The surface our binder covers is built from a helix, several strands and the loops beside them, and it mixes hydrophobic side chains with charged ones. It belongs to a bacterial DUF4440 domain-containing protein, and the binder is a helical miniprotein of 81 residues.

Here is the target: MSHLERSLVKAELDRLTMKFFQAVSFEPGEAPSYASIAALFIERGLLIKNVGSAPEISSVQEFIAPREALVGSGTLTRFHESEISESTLIFGNVAHRFSAYAKSGTLNAKPFEARGMITTQFVNTPEGWKMSAMAWDDERPGLSIDKATEHSS

And here is the starting design: SSANETPEEFVQRKETQRYVRTSLMLLFPHARKNGNKELMRQALDVQRRFRKVVDEDDKDAELLDSIMQGAIDLLLKYIVG

In silico complex, binder last:
């Protein structure tokens, strides 16, 4: 893969990642664009939240449904998620991205903030690059994004 | 509990109660779908404390806020983001 080809692939993976974070983010009085997430993933793509005692493994629709319920009930009224830093490895038609993220919002009328790490797997398809899996964990006592990102360069 | 609750305190108390109720309605199905026994146990504890407050007509704002914070912590950990 030439340097130019790699740079074009990297830009596309950057775009897919940005679109995911934009899809989950919204301001008060807006609805998030959760429906747009499906286009970022292969049909059988997985989202795995592993912040607790066991992984919660979801399809795109299973990921969306509880979050739609939070928003629809007025429980979550603002959410913002963005990438702080990333390390991306590309080999032919597969890629891996390890990102630090920040998230914040308003839940039951109270502000919150959190940070964590998310790993994203990508595959190139006839329709272009797609996510095949995401898995993430939040910071907690003894687990810091600072240590996780020491090896990302 | 306070016998001299202002109208503003009454509104806030009812709003907080609504938040706790709504949070539990989200937490229990999530715990069942994922077979998450720890979440189930913690949501039941929030529910038990909330039921006592409602049943006794307890107007202690700090107690109710602590129950809501318990629900917030569970939502943040297991559902939000």
């Amino acid at each position: 893969m030439s340097h130019l080809e790699r740079s074009l692939v990297k830009a596309e993976l950057d775009r897919l990642t940005m679109k995911f974070f934009q899809a989950v983010s919204f301001e008060p009085g807006e609805a998030p664009s959760y429906a747009s997430i499906a286009a970022l993933f292969i049909e059988r793509g997985l989202l795995i939240k592993n912040v607790g005692s066991a992984p919660e493994i979801s399809s795109v629709q299973e990921f969306i449904a509880p979050r739609e319920a939070l928003v629809g009930s007025g429980t979550l009224t603002r959410f913002h998620e963005s990438e702080i830093s990333e390390s991306t490895l590309i080999f032919g038609n597969v890629a891996h991205r390890f990102s630090a993220y920040a998230k914040s919002g308003t839940l039951n009328a109270k502000p919150f903030e959190a940070r964590g790490m998310i790993t994203t797997q990508f595959v190139n398809t006839p329709e272009g690059w797609k996510m095949s899996a995401m898995a993430w964990d939040d910071e907690r006592p003894g687990l810091s994004i600072d240590k996780a990102t020491e090896h990302s360069s | 509990s306070s016998a001299n609750e202002t109208p503003e305190e009454f509104v806030q108390r009812k709003e907080t109660q609504r938040y706790v109720r709504t949070s539990l309605m989200l937490l229990f199905p999530h715990a069942r779908k994922n077979g998450n026994k720890e979440l189930m146990r913690q949501a039941l504890d929030v529910q038990r404390r909330f039921r006592k407050v409602v049943d006794e007509d307890d107007k202690d704002a700090e107690l109710l806020d602590s129950i809501m914070q318990g629900a917030i912590d569970l939502l943040l950990k297991y559902i939000v983001g």

The binder's first helix runs past target residues Asn108, Leu70 and Glu56. Its third helix and short tail lie against the target's Lys110, Leu107, Phe112 and Lys49. Every structure is a model, and every verdict on binding comes from computation rather than measurement. We compare each mutant with the working design, meaning the best one so far, and mutations always refer to the binder.

## Mutant 1: p.Lys77Phe

For the p.Lys77Phe mutant, we'd expect binding to be weaker than the working design's. Binder Lys77, in the third helix, rests against target Val51 and makes a backbone hydrogen bond to target Lys49. Phenylalanine keeps both and also reaches target Gly52. New polar contacts form elsewhere, but binder Val80 loses its backbone bond to Lys49. Perhaps the ring unsettles the tail's anchorage, at a cost the added contacts cannot repay.

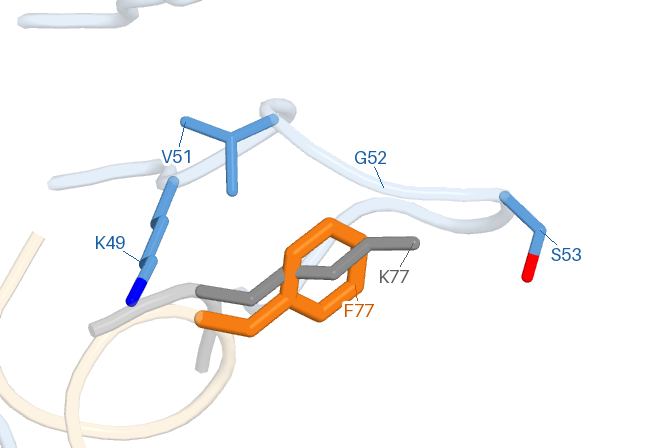
Here p.Lys77Phe is shown by target Lys49, Val51 and Gly52, with the old side chain gray, the new one orange and target residues blue. Each close-up shows one of several predicted models, with close polar atoms joined by dashes; the discussion ignores those that don't recur across predictions.

## Mutant 2: p.His30Ser

The p.His30Ser mutation yields a binder predicted to grip the target less firmly. Binder His30, in the first helix, hydrogen-bonds to target Glu56 and lies against both Glu56 and Pro66. Serine preserves the hydrogen bond but loses the packing, and binder Leu26 and Val80 part from target Thr75 and Leu70, respectively. The ring's bulk seems to matter alongside its polarity.

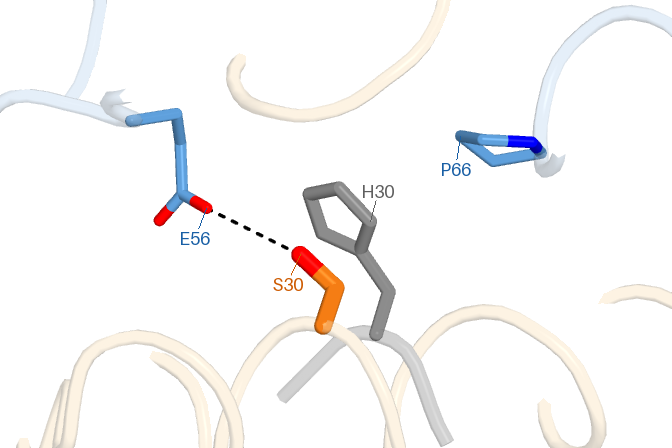
The p.His30Ser site is shown with target Glu56 and Pro66.

## Mutant 3: p.Ile79Tyr

In the model, p.Ile79Tyr makes binding much weaker. Binder Ile79, at the end of the third helix, sits against Pro66 and Leu70 on the target's helix, with a backbone hydrogen bond to Arg67. Tyrosine retains all of this, so the contacts don't explain the drop. Possibly this patch prefers a compact aliphatic group to a long ring with a polar tip.

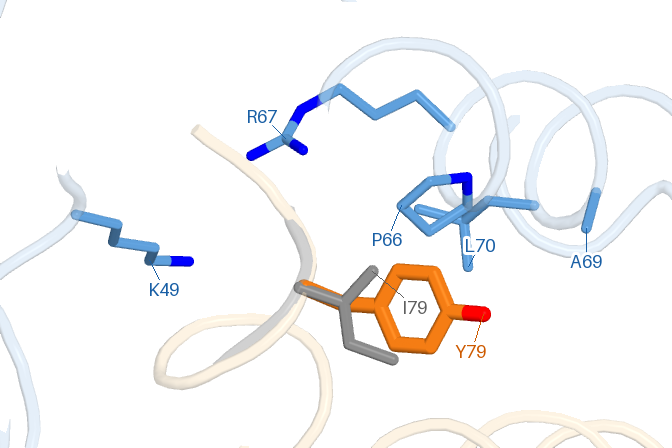
Target Pro66, Arg67 and Leu70 appear with p.Ile79Tyr.

## Mutant 4: p.Ile79Lys

Against the working design, p.Ile79Lys is predicted to leave us with a far poorer binder. The model cannot place this mutant reliably, so we have no new contacts to read. Lysine would bring a positive charge to the nonpolar patch at target Pro66 and Leu70, close to the positive Arg67, which is a plausible mismatch.

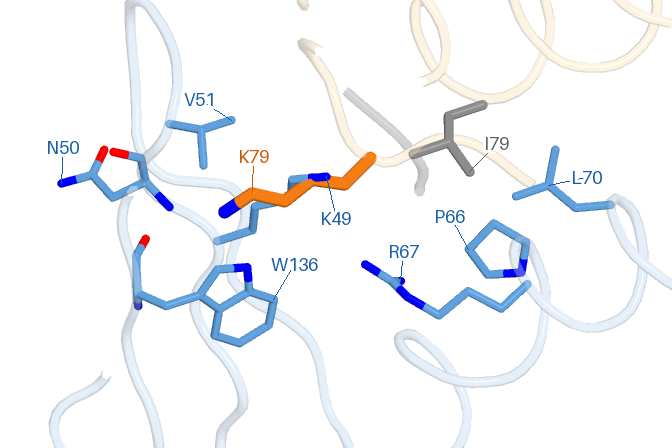
The p.Ile79Lys mutant is laid onto the earlier design's pose, near target Pro66, Arg67 and Leu70.

## Mutant 5: p.His30Gly

With p.His30Gly, we'd expect weaker binding than the working design offers. Glycine gives up histidine's hold on target Glu56 and Pro66 and makes no lasting contact of its own. Other first-helix residues find hydrogen bonds to the target's backbone, but the packing on target Thr75 and Leu70 suffers as it does with serine. Both results suggest that histidine helps seat the wider interface.

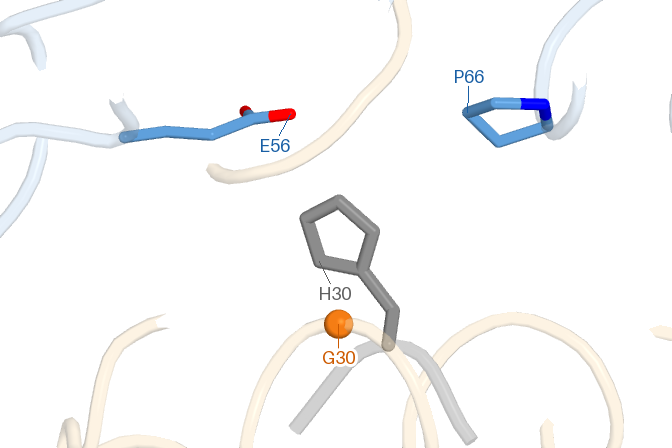
This view shows p.His30Gly beside target Glu56 and Pro66.

## Mutant 6: p.Val80Asn

The p.Val80Asn mutation gives a binder with a much looser predicted grip. Binder Val80, in the tail, nestles among target Leu70, Phe79, Leu107 and Phe112, while its backbone bonds to Lys49. With asparagine, no trustworthy pose emerges. An amide needs hydrogen-bonding partners, and those hydrophobic side chains would probably leave it unsatisfied.

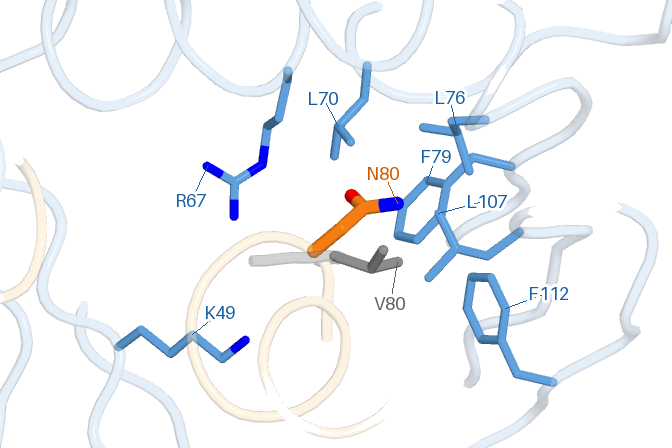
Target Leu70, Phe79, Leu107 and Phe112 are drawn around p.Val80Asn.

## Mutant 7: p.Val80Ser

The p.Val80Ser mutation makes predicted binding weaker. Serine only grazes the hydrophobic residues that valine presses against, and the backbone bond from this position to target Lys49 is gone, although binder Leu76 picks one up. The penalty is milder than asparagine's, perhaps because a small hydroxyl is easier to accommodate, but the pocket appears underfilled.

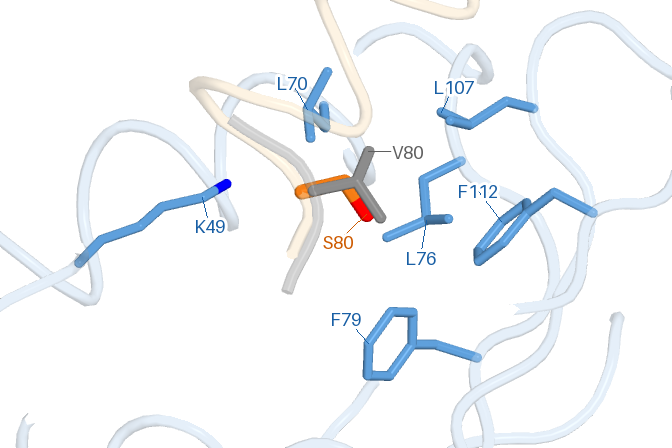
Here p.Val80Ser is seen with target Lys49, Leu70, Phe79, Leu107 and Phe112.

## Mutant 8: p.Val80Phe

Next to the working design, p.Val80Phe is predicted to be a far poorer binder. The ring keeps target Leu70 and Phe79 and adds target Arg67 and Leu76, but gives up Leu107, Phe112 and the backbone bond to Lys49. The binder's first helix also loses packing, despite gaining polar contacts. We can infer that the pocket selects for size as well as hydrophobicity.

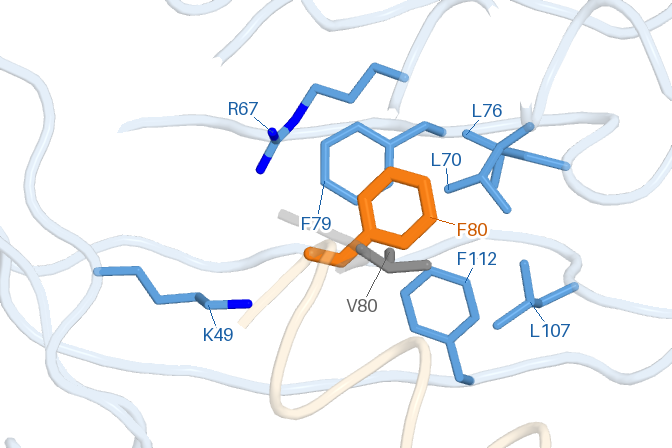
The p.Val80Phe site is shown among target Arg67, Leu70, Leu76 and Phe79.

## Mutant 9: p.Ile79Arg

For p.Ile79Arg, we'd expect binding to be far weaker than the working design's. As with lysine, the model settles on no dependable pose. Isoleucine's fit against target Pro66 and Leu70 looks hard to replace. Charge cannot be the whole story, since neutral tyrosine also fares badly, and all three replacements are longer and more polar than isoleucine.

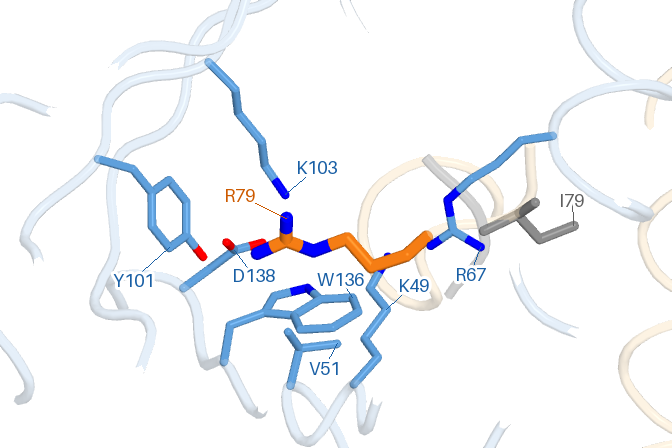
The p.Ile79Arg mutant is overlaid on the earlier design's pose, with target Lys49, Arg67 and Trp136.

## Mutant 10: p.Leu75Thr

The p.Leu75Thr mutation yields a binder expected to hold the target much less firmly. Binder Leu75, in the third helix, leans on target Leu107. Threonine keeps that contact and adds target Leu70, but binder Val80 loses Leu70 and binder Leu26 loses target Thr75. Threonine puts a hydroxyl in hydrophobic surroundings, and its branching suits helices poorly. Either could disturb the neighboring packing.

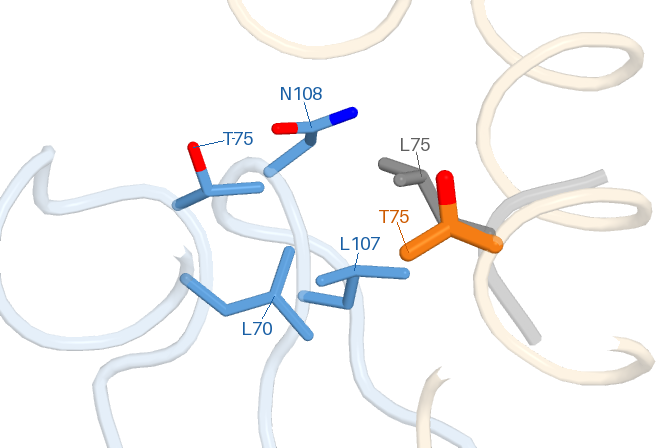
Target Leu70, Thr75 and Leu107 accompany p.Leu75Thr.

## Mutant 11: p.Ile72Lys

The p.Ile72Lys mutation makes binding weaker, by prediction. Binder Ile72, also in the third helix, packs against target Asn108 and Lys110. Lysine trades Asn108 for Leu107 and stays beside Lys110. That brings like charges near each other, and repulsion is a reasonable guess at the cause.

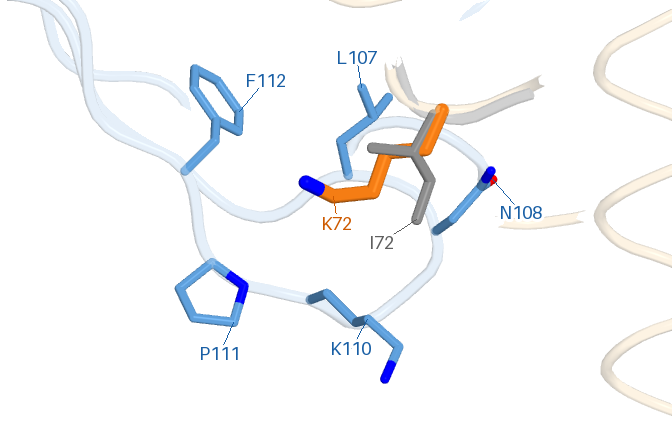
This close-up shows p.Ile72Lys with target Leu107, Asn108 and Lys110.

## Mutant 12: p.Tyr19Arg

Against the working design, p.Tyr19Arg is predicted to give a better binder. Binder Tyr19, in the first helix, lies on the target loop residues Asn108 and Ala109. Arginine touches only Asn108, so the contacts offer no clear reason for the gain. A flexible, well-hydrated side chain may simply suit this polar loop better. We carry p.Tyr19Arg forward in the working design.

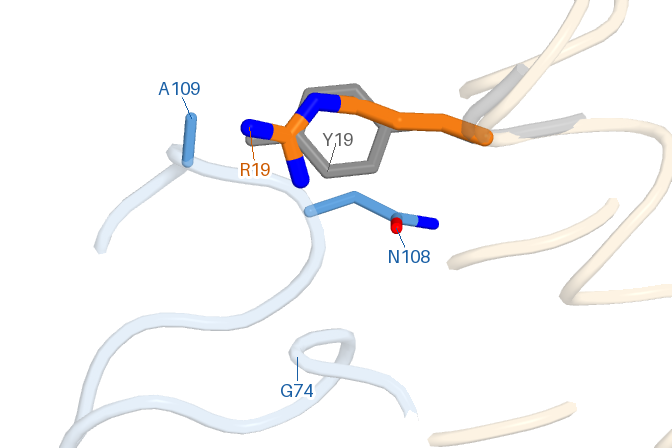
Here p.Tyr19Arg is drawn beside target Asn108 and Ala109.

## Mutant 13: p.Val80Phe with Arg19 in place

For p.Val80Phe on this background, we'd expect binding to be much weaker than the working design's. This time the ring keeps target Phe112, but it again loses Leu107 and the backbone bond to Lys49. Binder His30 and Asn34 stop packing on target Glu56, and binder Lys77 leaves target Val51. New backbone bonds elsewhere do not make up the difference, which supports the idea that phenylalanine is too bulky here.

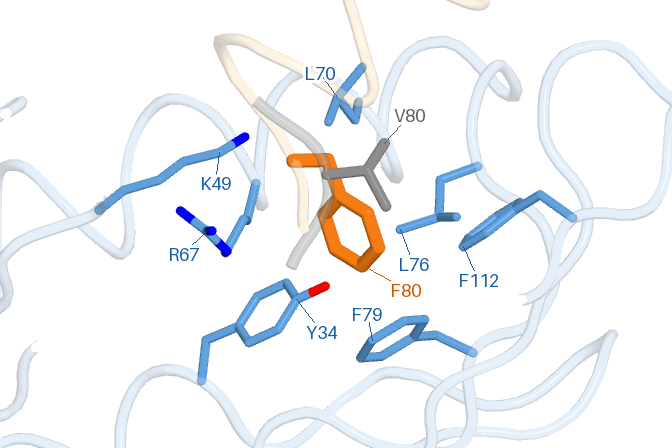
The p.Val80Phe site appears with target Arg67, Leu70, Phe79 and Phe112.

## Mutant 14: p.Leu75Phe

The p.Leu75Phe mutation yields a binder predicted to grip about as firmly as the working design. Phenylalanine keeps leucine's contact with target Leu107 and extends to target Leu70 and Thr75. Meanwhile, a backbone bond to target Lys49 shifts from binder Lys77 to binder Leu76. There seems to be room for a larger hydrophobic group, but no clear reward, so we keep leucine.

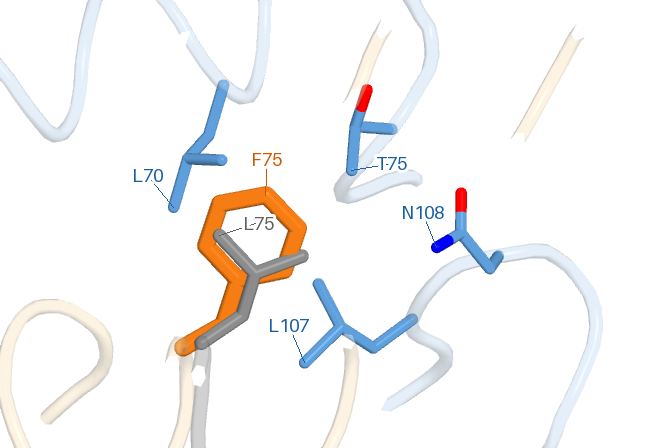
Target Leu70, Thr75 and Leu107 are shown with p.Leu75Phe.

## Mutant 15: p.Gly81Phe

In the model, p.Gly81Phe makes binding stronger. Gly81, the binder's last residue, offers only a backbone hydrogen bond to target Trp136. Phenylalanine keeps it, adds another to target Lys103, and settles among target Phe20, Val24, Phe63, Phe79, Glu81 and Trp136. Binder Leu76 also gains a backbone bond to target Lys49. The likely benefit is that the ring fills a largely aromatic pocket that glycine leaves vacant. This mutation joins p.Tyr19Arg in the working design.

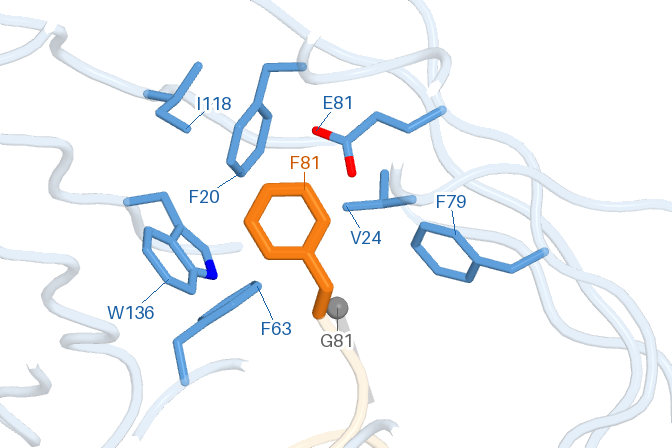
Here p.Gly81Phe is shown among target Phe20, Val24, Phe63, Phe79 and Trp136.

## Mutant 16: p.Met68Ser

Against the working design, p.Met68Ser is predicted to leave binding essentially unchanged. Binder Met68, in the third helix, touches target Asn108 and Lys110. Serine makes no persistent contact, and binder His30 also loses its packing on target Glu56. Methionine's contact with these polar residues apparently contributes little, but with nothing gained, it stays.

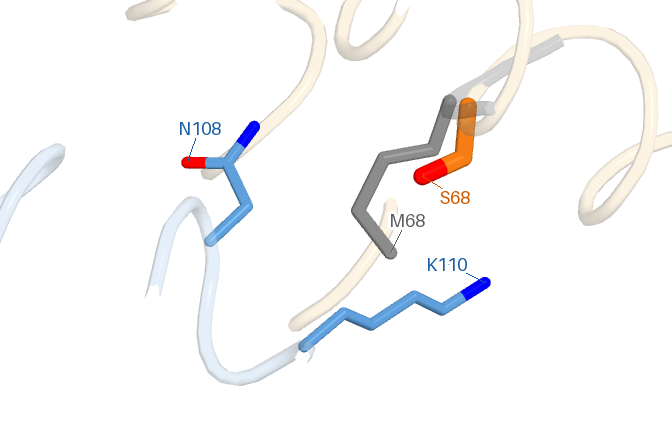
The p.Met68Ser site is drawn with target Asn108 and Lys110.

## Mutant 17: p.Leu75Ala

For p.Leu75Ala, we'd expect binding to be weaker than the working design's. Alanine scarcely reaches target Leu107, where leucine sits snugly, and binder Met68 loses target Asn108. Since phenylalanine is tolerated, the position seems to need hydrophobic bulk. Alanine costs less than threonine, perhaps because it is nonpolar and comfortable in a helix.

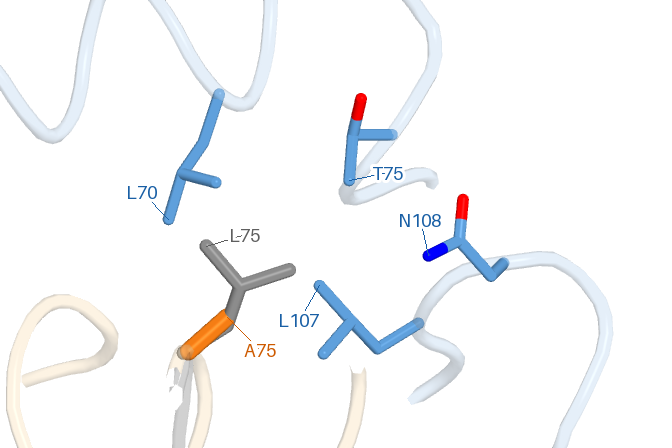
This view shows p.Leu75Ala near target Leu70, Thr75 and Leu107.

## What this target asks of a binder

The best design overall carries p.Tyr19Arg and p.Gly81Phe. It is predicted to bind far better than the starting design, with a confidently modelled interface.

Its sequence is: SSANETPEEFVQRKETQRRVRTSLMLLFPHARKNGNKELMRQALDVQRRFRKVVDEDDKDAELLDSIMQGAIDLLLKYIVF

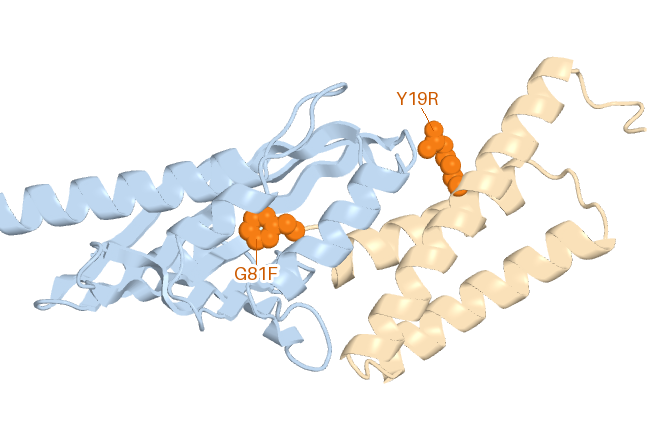
The whole final complex is shown with the target pale blue, the binder pale orange and the side chains that differ from the start as orange spheres.

The predictions favor a binder whose C-terminal end carries the interface, with each hydrophobic side chain sized to its site. They favor isoleucine at 79 against target Pro66 and Leu70, valine at 80 among target Phe79, Leu107 and Phe112, and phenylalanine at 81 in the pocket by target Trp136. Position 75 takes leucine or phenylalanine against target Leu107, and backbone hydrogen bonds to target Lys49 accompany this packing. In the binder's first helix, the models prefer histidine at 30, combining a bond to target Glu56 with packing on Pro66, and arginine over tyrosine at 19. Position 68 tolerates serine.

The predictions argue against long, polar or charged side chains at 79, polar or bulky ones at 80, and small ones at 30 and 75. They also disfavor lysine at 72, beside target Lys110, and phenylalanine at 77. Within the binder's last few residues, an aromatic ring is favored only where the target has a pocket to receive it.